User: The target is an ABM domain-containing protein from Alphaproteobacteria: MIRVTGEFRLPAESLGAATEPMARVIAASRVEPGCLGYAYAQDVLEPGLFRVMESWTDRAALDAHFTRPHMKRWQEERAALGLTGRTVSAHVVGASEVL

The starting design is an 89-residue minibinder: SNAEERQALQQIRNILNQVRTVLEIAAALGPSKAQKREIRRMVREILRLLRRALKARSNEERQRLIAQAREALNRLKAYVLQIMEEKER

The predicted pose of the binder on its target:
Amino acid sequence: MIRVTGEFRLPAESLGAATEPMARVIAASRVEPGCLGYAYAQDVLEPGLFRVMESWTDRAALDAHFTRPHMKRWQEERAALGLTGRTVSAHVVGASEVL
Amino acid sequence: SNAEERQALQQIRNILNQVRTVLEIAAALGPSKAQKREIRRMVREILRLLRRALKARSNEERQRLIAQAREALNRLKAYVLQIMEEKER
């Protein structure tokens, strides 16, 4: 299992315009085969700061994600929206434990 | 064991949550009557596999049925993604 974590920032003036593009890429990513979860979440203390959380069955599924048309579209849209500070890391994780 | 059973229940819950999410996404796309029928058929297959997993008498059989349900979920996702891509311009 591959866990993806990270963050990015959007300028305050872009937040309204970014909502629909983010909803679109999230919805499309959630229906990719091998996607176990996909979310962007705004930090409650820092407007414009988004936390990235994704889960993928394997590295092949994650690699395919970066070639999807909706990801290529999102990459263009987020650049136009002024997205900055993107740091995203992939982690190989083992079995989960119920807490 | 108890830990294996709790893990399996969490896996099943996660699959069901993903099915719910996929159905919400699909509904928003405005699928045709034929597409809705196919989606329902695919969902019924996932649910059948999960019900068998709940009744499994060994962890090995349970995990095999959960894996089959994930494969069926991936087929449902691929179908819904295809609909989504067809509706984009």

Where do they meet?

Advisor: Binder helices 1 and 3 cover the target from Ala27 to Leu36, a stretch running from a helix through a loop into a strand. Several binder side chains gather around target Val31, and helix 1 also reaches target Val98. All structures and binding effects here come from computed models of the complex, not from measurements.

User: What does N14H do in the binder?

Advisor: Predicted affinity rises, and this variant becomes the current lead. Asn14 in helix 1 has no stable partner, whereas His14 rests against target Leu36 and hydrogen-bonds to its backbone. The ring probably suits this spot by offering both a flat face and a polar nitrogen. Binder Gln7 also gains a hydrogen bond to target Ser96.

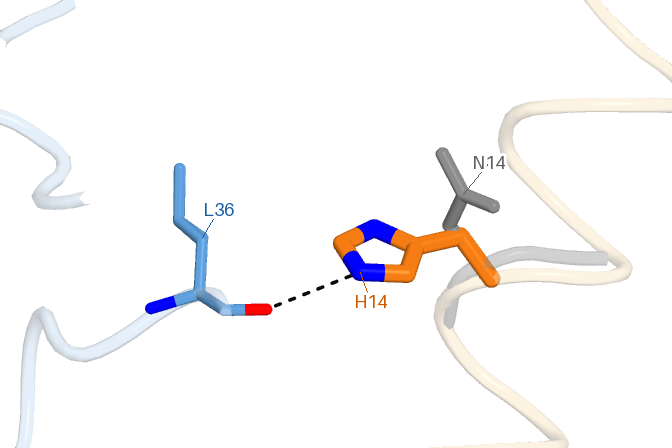
N14H beside target Leu36, with the old side chain gray, the new one orange and target residues blue. Dashes in these pictures mark polar contacts in a single prediction; the description keeps to bonds found in a majority of the models.

User: What about R70K with A78I?

Advisor: The pair is predicted to impair binding. In helix 3, neither arginine nor lysine at 70 engages the target, while Ile78 presses on target Pro33, which alanine only grazes. However, binder Gln7 loses its hydrogen bond and binder Leu81 leaves target Glu32, so the extra bulk may shift the fit.

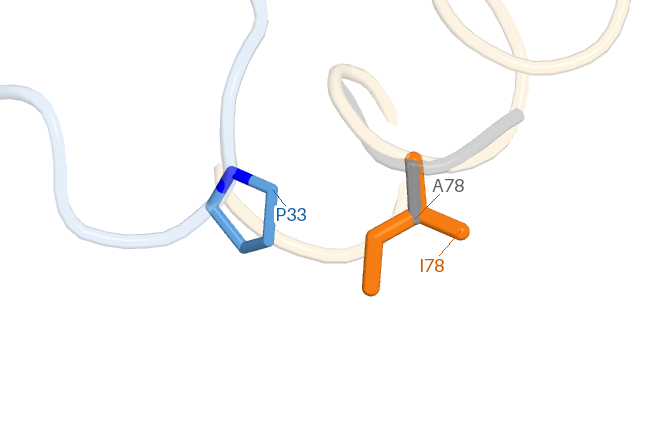
A78I beside target Pro33.

User: And Q7D with V22I?

Advisor: Predicted affinity falls. In helix 1, the shorter Asp7 loses glutamine's hydrogen bonds to target Ser96. Ile22 keeps valine's contact with target Val31, but binder Thr21 slips off target Arg30. Either substitution could be responsible.

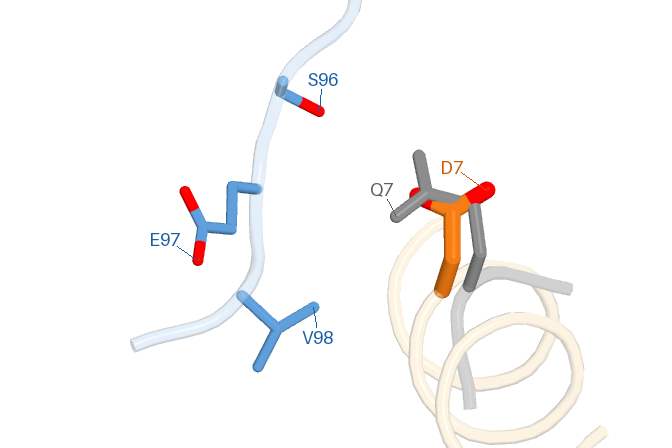
Q7D near target Ser96, Glu97 and Val98.

User: How does E85W fare?

Advisor: It is predicted to bind more weakly. Trp85 in helix 3 lies against target Pro69, which glutamate hardly reaches, but binder Val80 loses target Val31 and the binder's Gln7 bond disappears. The large ring seems to gain an outer contact at the expense of existing ones.

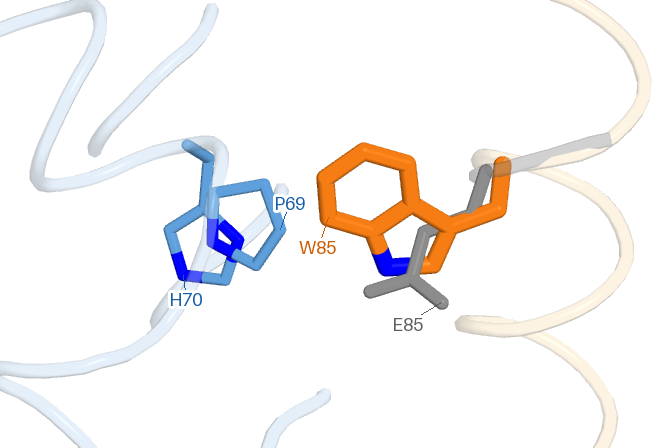
E85W near target Pro69 and His70.

User: What happens with N74I and E88I?

Advisor: Predicted affinity falls sharply. In helix 3, Ile74 still meets target Pro33 but cannot make asparagine's hydrogen bond to the backbone of target Gly34. Ile88 gives up faint contacts with target Arg24 and Arg73, and binder Gln7 loses its bond. The missing backbone bond is a plausible cause, though it is not isolated.

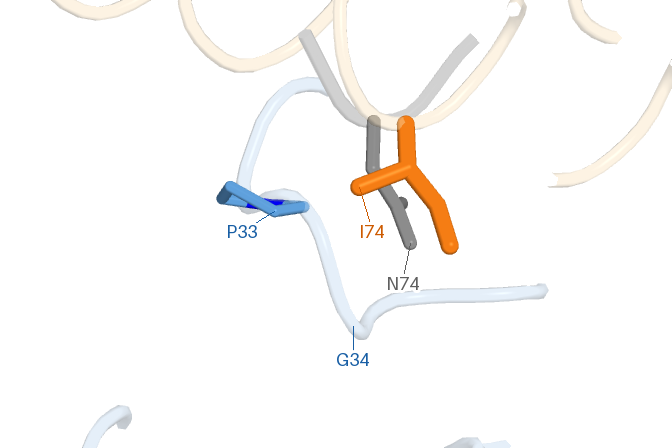
N74I beside target Pro33 and Gly34.

User: And E88D alone?

Advisor: Predicted affinity is essentially unchanged, so the current lead stays. Binder Glu88 only brushes target Arg24 and Arg73, and the shorter aspartate has no lasting contact, suggesting that those interactions contribute little.

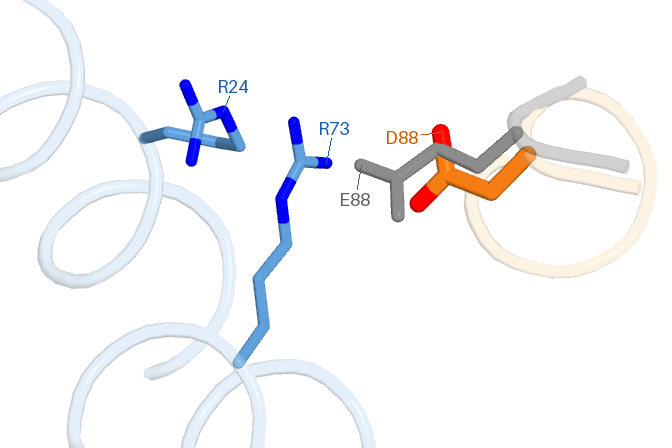
E88D near target Arg24 and Arg73.

User: What do H14V and V80Y do?

Advisor: They are predicted to impair binding severely. The variant cannot be placed reliably on the target, so its contacts are unknown. Valine cannot form histidine's hydrogen bond to target Leu36, and tyrosine in helix 3 may crowd target Val31, but both explanations are inferences.

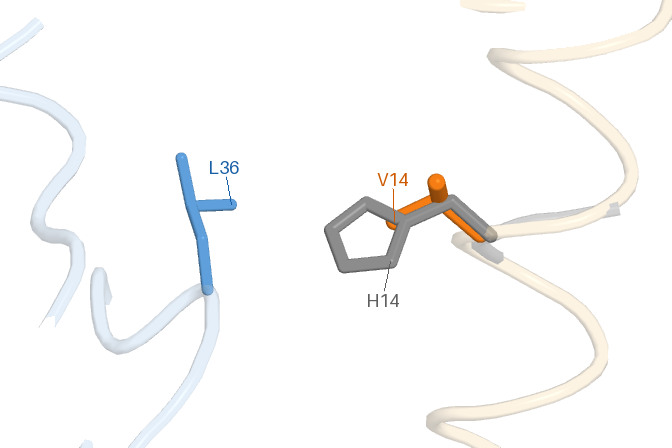
H14V with target Leu36.

User: How about Q18L with I25F?

Advisor: This variant is predicted to bind much more weakly. In helix 1, Leu18 largely loses glutamine's contact with target Leu36, while Phe25 adds target Ala28 to isoleucine's partners, Ala27 and Val31. Binder Lys77 and Leu81 find new contacts, but binder Val80 and Leu81 both leave target Val31, and the binder's Gln7 bond goes. The phenyl ring may disturb the cluster around that valine.

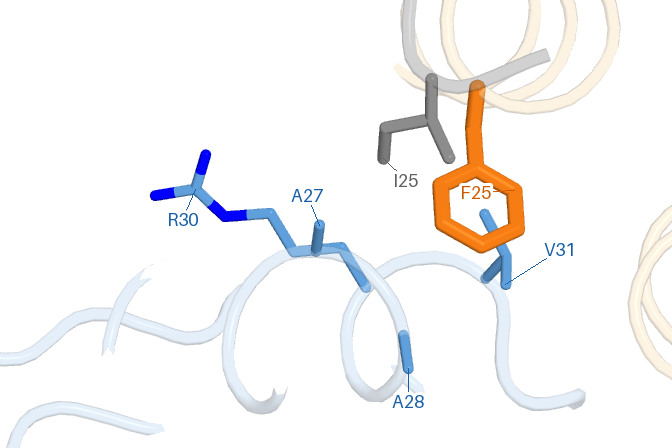
I25F among target Ala27, Ala28, Arg30 and Val31.

User: And H14M with K77W?

Advisor: Predicted affinity falls steeply, and no trustworthy binding arrangement emerges. In the current lead, Lys77 in helix 3 lies along target Val31 and Glu32 and hydrogen-bonds to the backbone of target Cys35. Replacing it together with binder His14 probably removes two bonds to the target backbone.

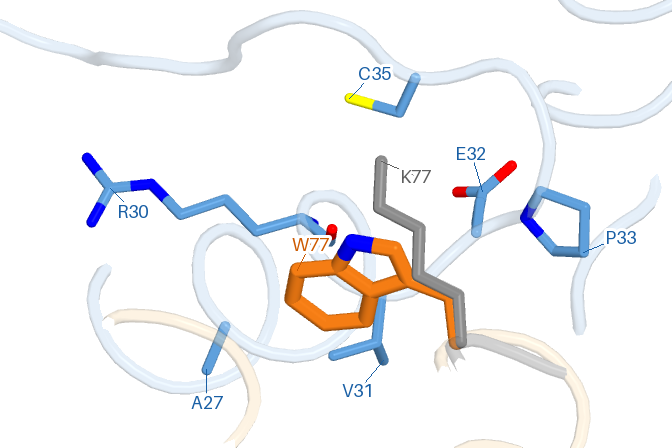
K77W, overlaid on the current lead's pose, near target Val31, Glu32 and Cys35.

User: What comes of Q10H with T21E?

Advisor: The pair is predicted to improve binding, and both join His14 in the current lead. In helix 1, His10 touches target Val98 as glutamine does. Glu21 keeps threonine's contact with target Arg30 and adds a salt bridge. That charge pairing is the likelier source of the gain, although this variant cannot separate the two.

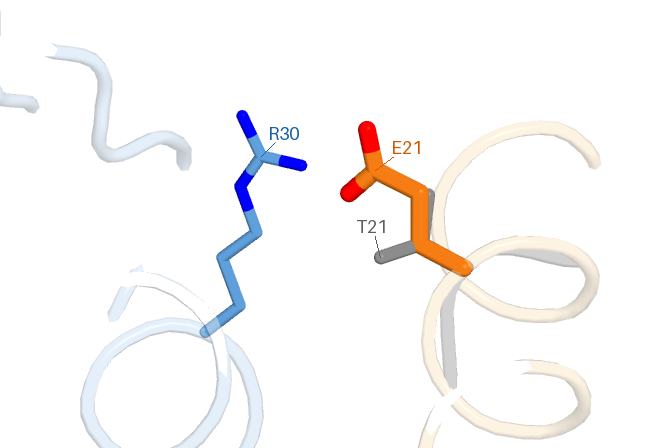
T21E beside target Arg30.

User: What about E5L and L47N?

Advisor: Predicted affinity holds about level, and neither is kept. Position 5 in helix 1 and position 47 in helix 2 have no consistent target contact before or after.

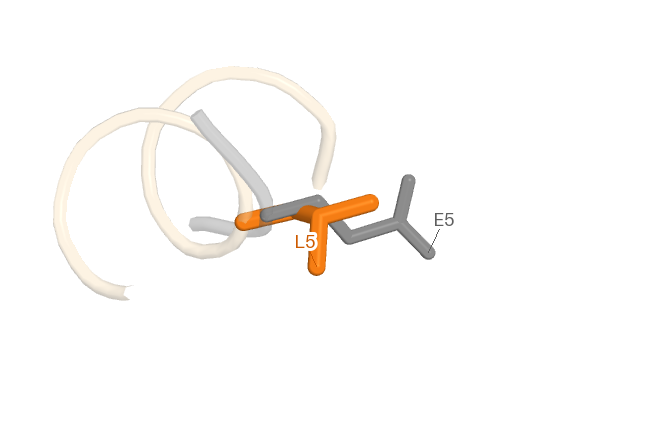
E5L, with no target residue close enough to draw.

User: And A78W with L81F?

Advisor: Much weaker binding is predicted. In helix 3, Trp78 leans on target Pro33, and Phe81 adds target Arg68 to leucine's partners, Val31 and Glu32. Binder Met84 gains target Val31, but binder Asn74 and Lys77 lose target Pro33 and Glu32, respectively. The two rings may displace their neighbours from the loop.

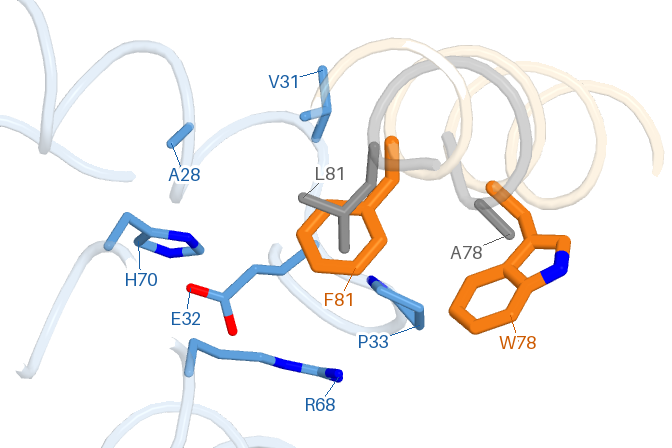
L81F and A78W near target Val31, Glu32, Pro33 and Arg68.

User: How do E21T and V22T fare?

Advisor: Predicted affinity falls. Threonine at binder position 21 still touches target Arg30 but forfeits the salt bridge, while at 22 it only skims target Val31, where valine sits snugly. Either loss could matter.

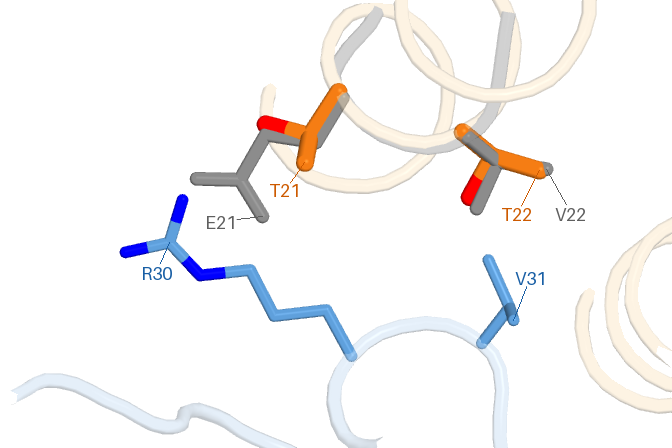
E21T and V22T beside target Arg30 and Val31.

User: What about H14F with K77W?

Advisor: This pair is predicted to impair binding greatly, and the binder's position on the target is too uncertain to read contacts from. Phenylalanine keeps a ring at binder position 14 but lacks the nitrogen that bonds to target Leu36, while tryptophan may be too bulky for lysine's place beside target Val31 and Glu32. Neither effect is isolated.

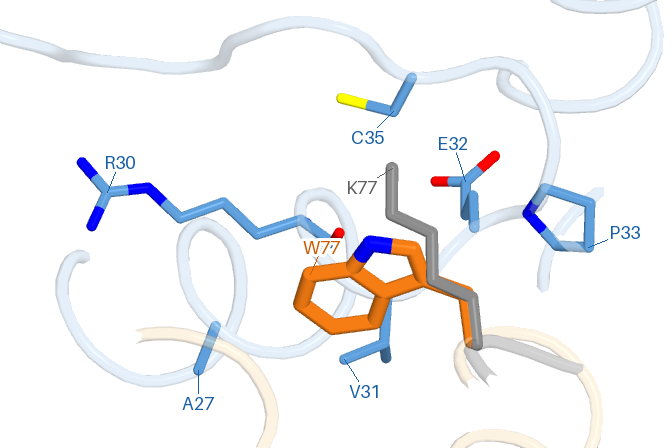
K77W, overlaid on the current lead's pose, near target Val31, Glu32, Pro33 and Cys35.

User: What does V22T do by itself?

Advisor: Predicted binding is about the same, and the current lead keeps Val22. Contact with target Val31 fades, while binder Lys77 gains a hydrogen bond to the backbone of target Arg30, perhaps compensating. This points to the loss of binder Glu21 as the main cost when E21T accompanies V22T.

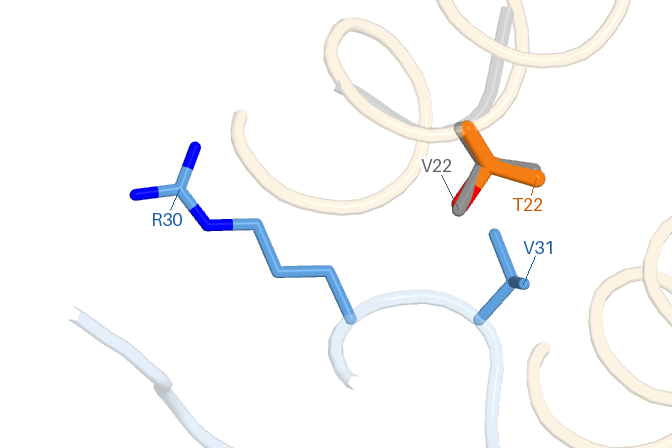
V22T near target Arg30 and Val31.

User: And Q18F with E88Q?

Advisor: The variant is predicted to bind more weakly. Binder Phe18 contacts target Cys35 as well as Leu36, and binder Gln88 grazes target Arg73 as glutamate does. However, binder His14 and Glu21 no longer rest against target Leu36 and Arg30, respectively, so the rigid ring may nudge them aside.

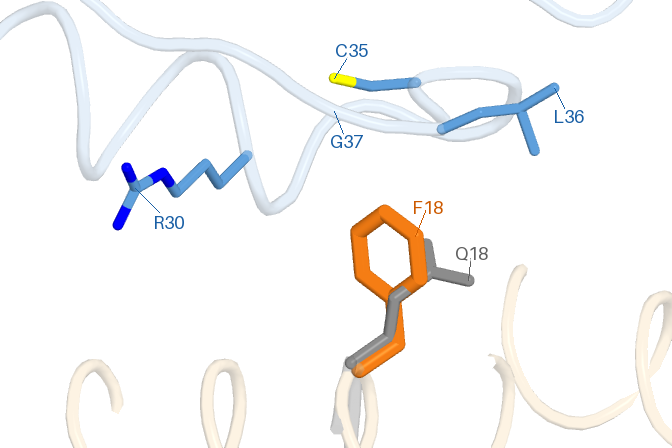
Q18F among target Arg30, Cys35, Leu36 and Gly37.

User: What happens with Q7R and K77R?

Advisor: Predicted affinity falls a long way. Binder Gln7 only brushes target Ser96 and Val98 in the current lead, and Arg7 has no stable partner. Binder Arg77 keeps lysine's contacts and adds a hydrogen bond to the backbone of target Arg30, while binder Gln18 gains one to that of target Leu36. These contacts do not explain the drop.

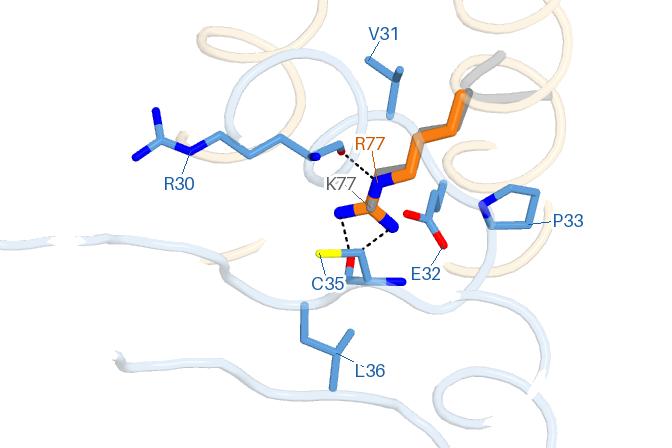
K77R near target Arg30, Val31, Glu32 and Cys35.

User: How about L81I with E85K?

Advisor: Binding is predicted to be far weaker, with no dependable model of the complex. In helix 3, Leu81 lies against target Val31 and Glu32, and Glu85 just reaches target Pro69. Isoleucine branches closer to the backbone and may fit poorly, or lysine may be repelled by target Arg68, but the cause is unresolved.

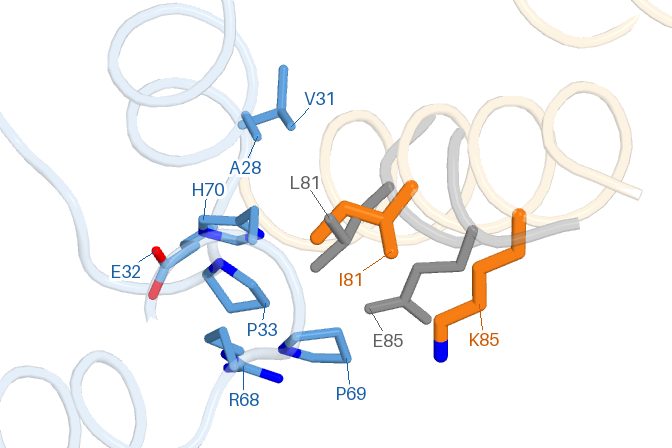
L81I and E85K near target Val31, Glu32, Arg68 and Pro69.

User: What do Q18M and R70M do?

Advisor: This variant is predicted to bind more tightly and becomes the current lead. Binder Met18 keeps glutamine's contact with target Leu36, and Met70 reaches the same residue from helix 3, where arginine has no steady partner. Flexible, nonpolar side chains plausibly suit that leucine, though neither substitution is tested alone. Binder Lys77 also gains contact with target Pro33 and a hydrogen bond to the backbone of target Arg30.

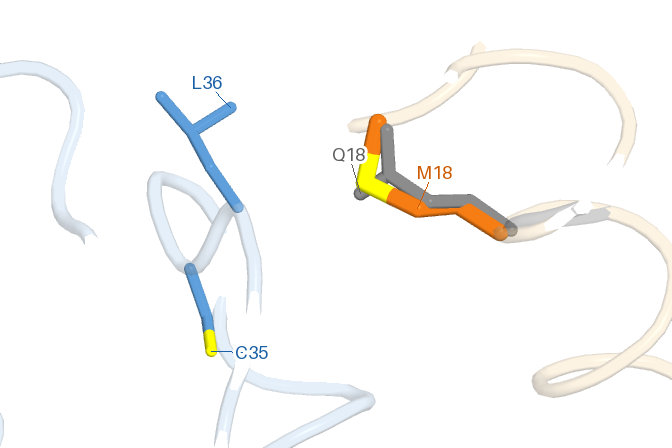
Q18M beside target Cys35 and Leu36.

User: Which design comes out best overall?

Advisor: The current lead, carrying Q10H, N14H, Q18M, T21E and R70M: SNAEERQALHQIRHILNMVREVLEIAAALGPSKAQKREIRRMVREILRLLRRALKARSNEERQRLIAQAMEALNRLKAYVLQIMEEKER

It is predicted to bind far more tightly than the starting design, and its interface is modelled with confidence.

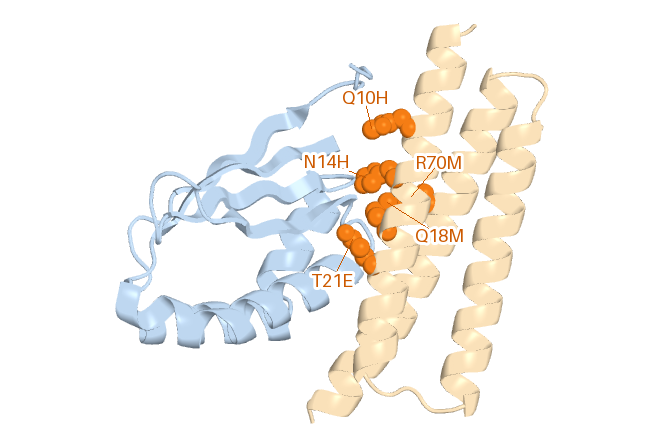
The whole final complex, with the target pale blue, the binder pale orange and side chains that differ from the start as orange spheres.

User: What does this target want from a binder?

Advisor: The predictions favor moderately sized nonpolar side chains on the target helix: binder Val22, Ile25, Val80 and Leu81 around target Val31, and binder Met84 on target Ala28, though position 22 tolerates threonine. They also favor hydrogen-bond donors facing the target backbone, with binder His14, Asn74 and Lys77 reaching target Leu36, Gly34 and Cys35, respectively. An acidic residue at binder position 21 pairs with target Arg30, methionines at 18 and 70 cover target Leu36, and binder His10 rests on target Val98.

The predictions argue against removing those donors or the salt bridge, and against bulky aromatics at binder positions 18, 25, 77, 78, 80, 81 and 85, although only the one at 85 is tested alone. A new contact appears worth having only if the existing interface stays in place.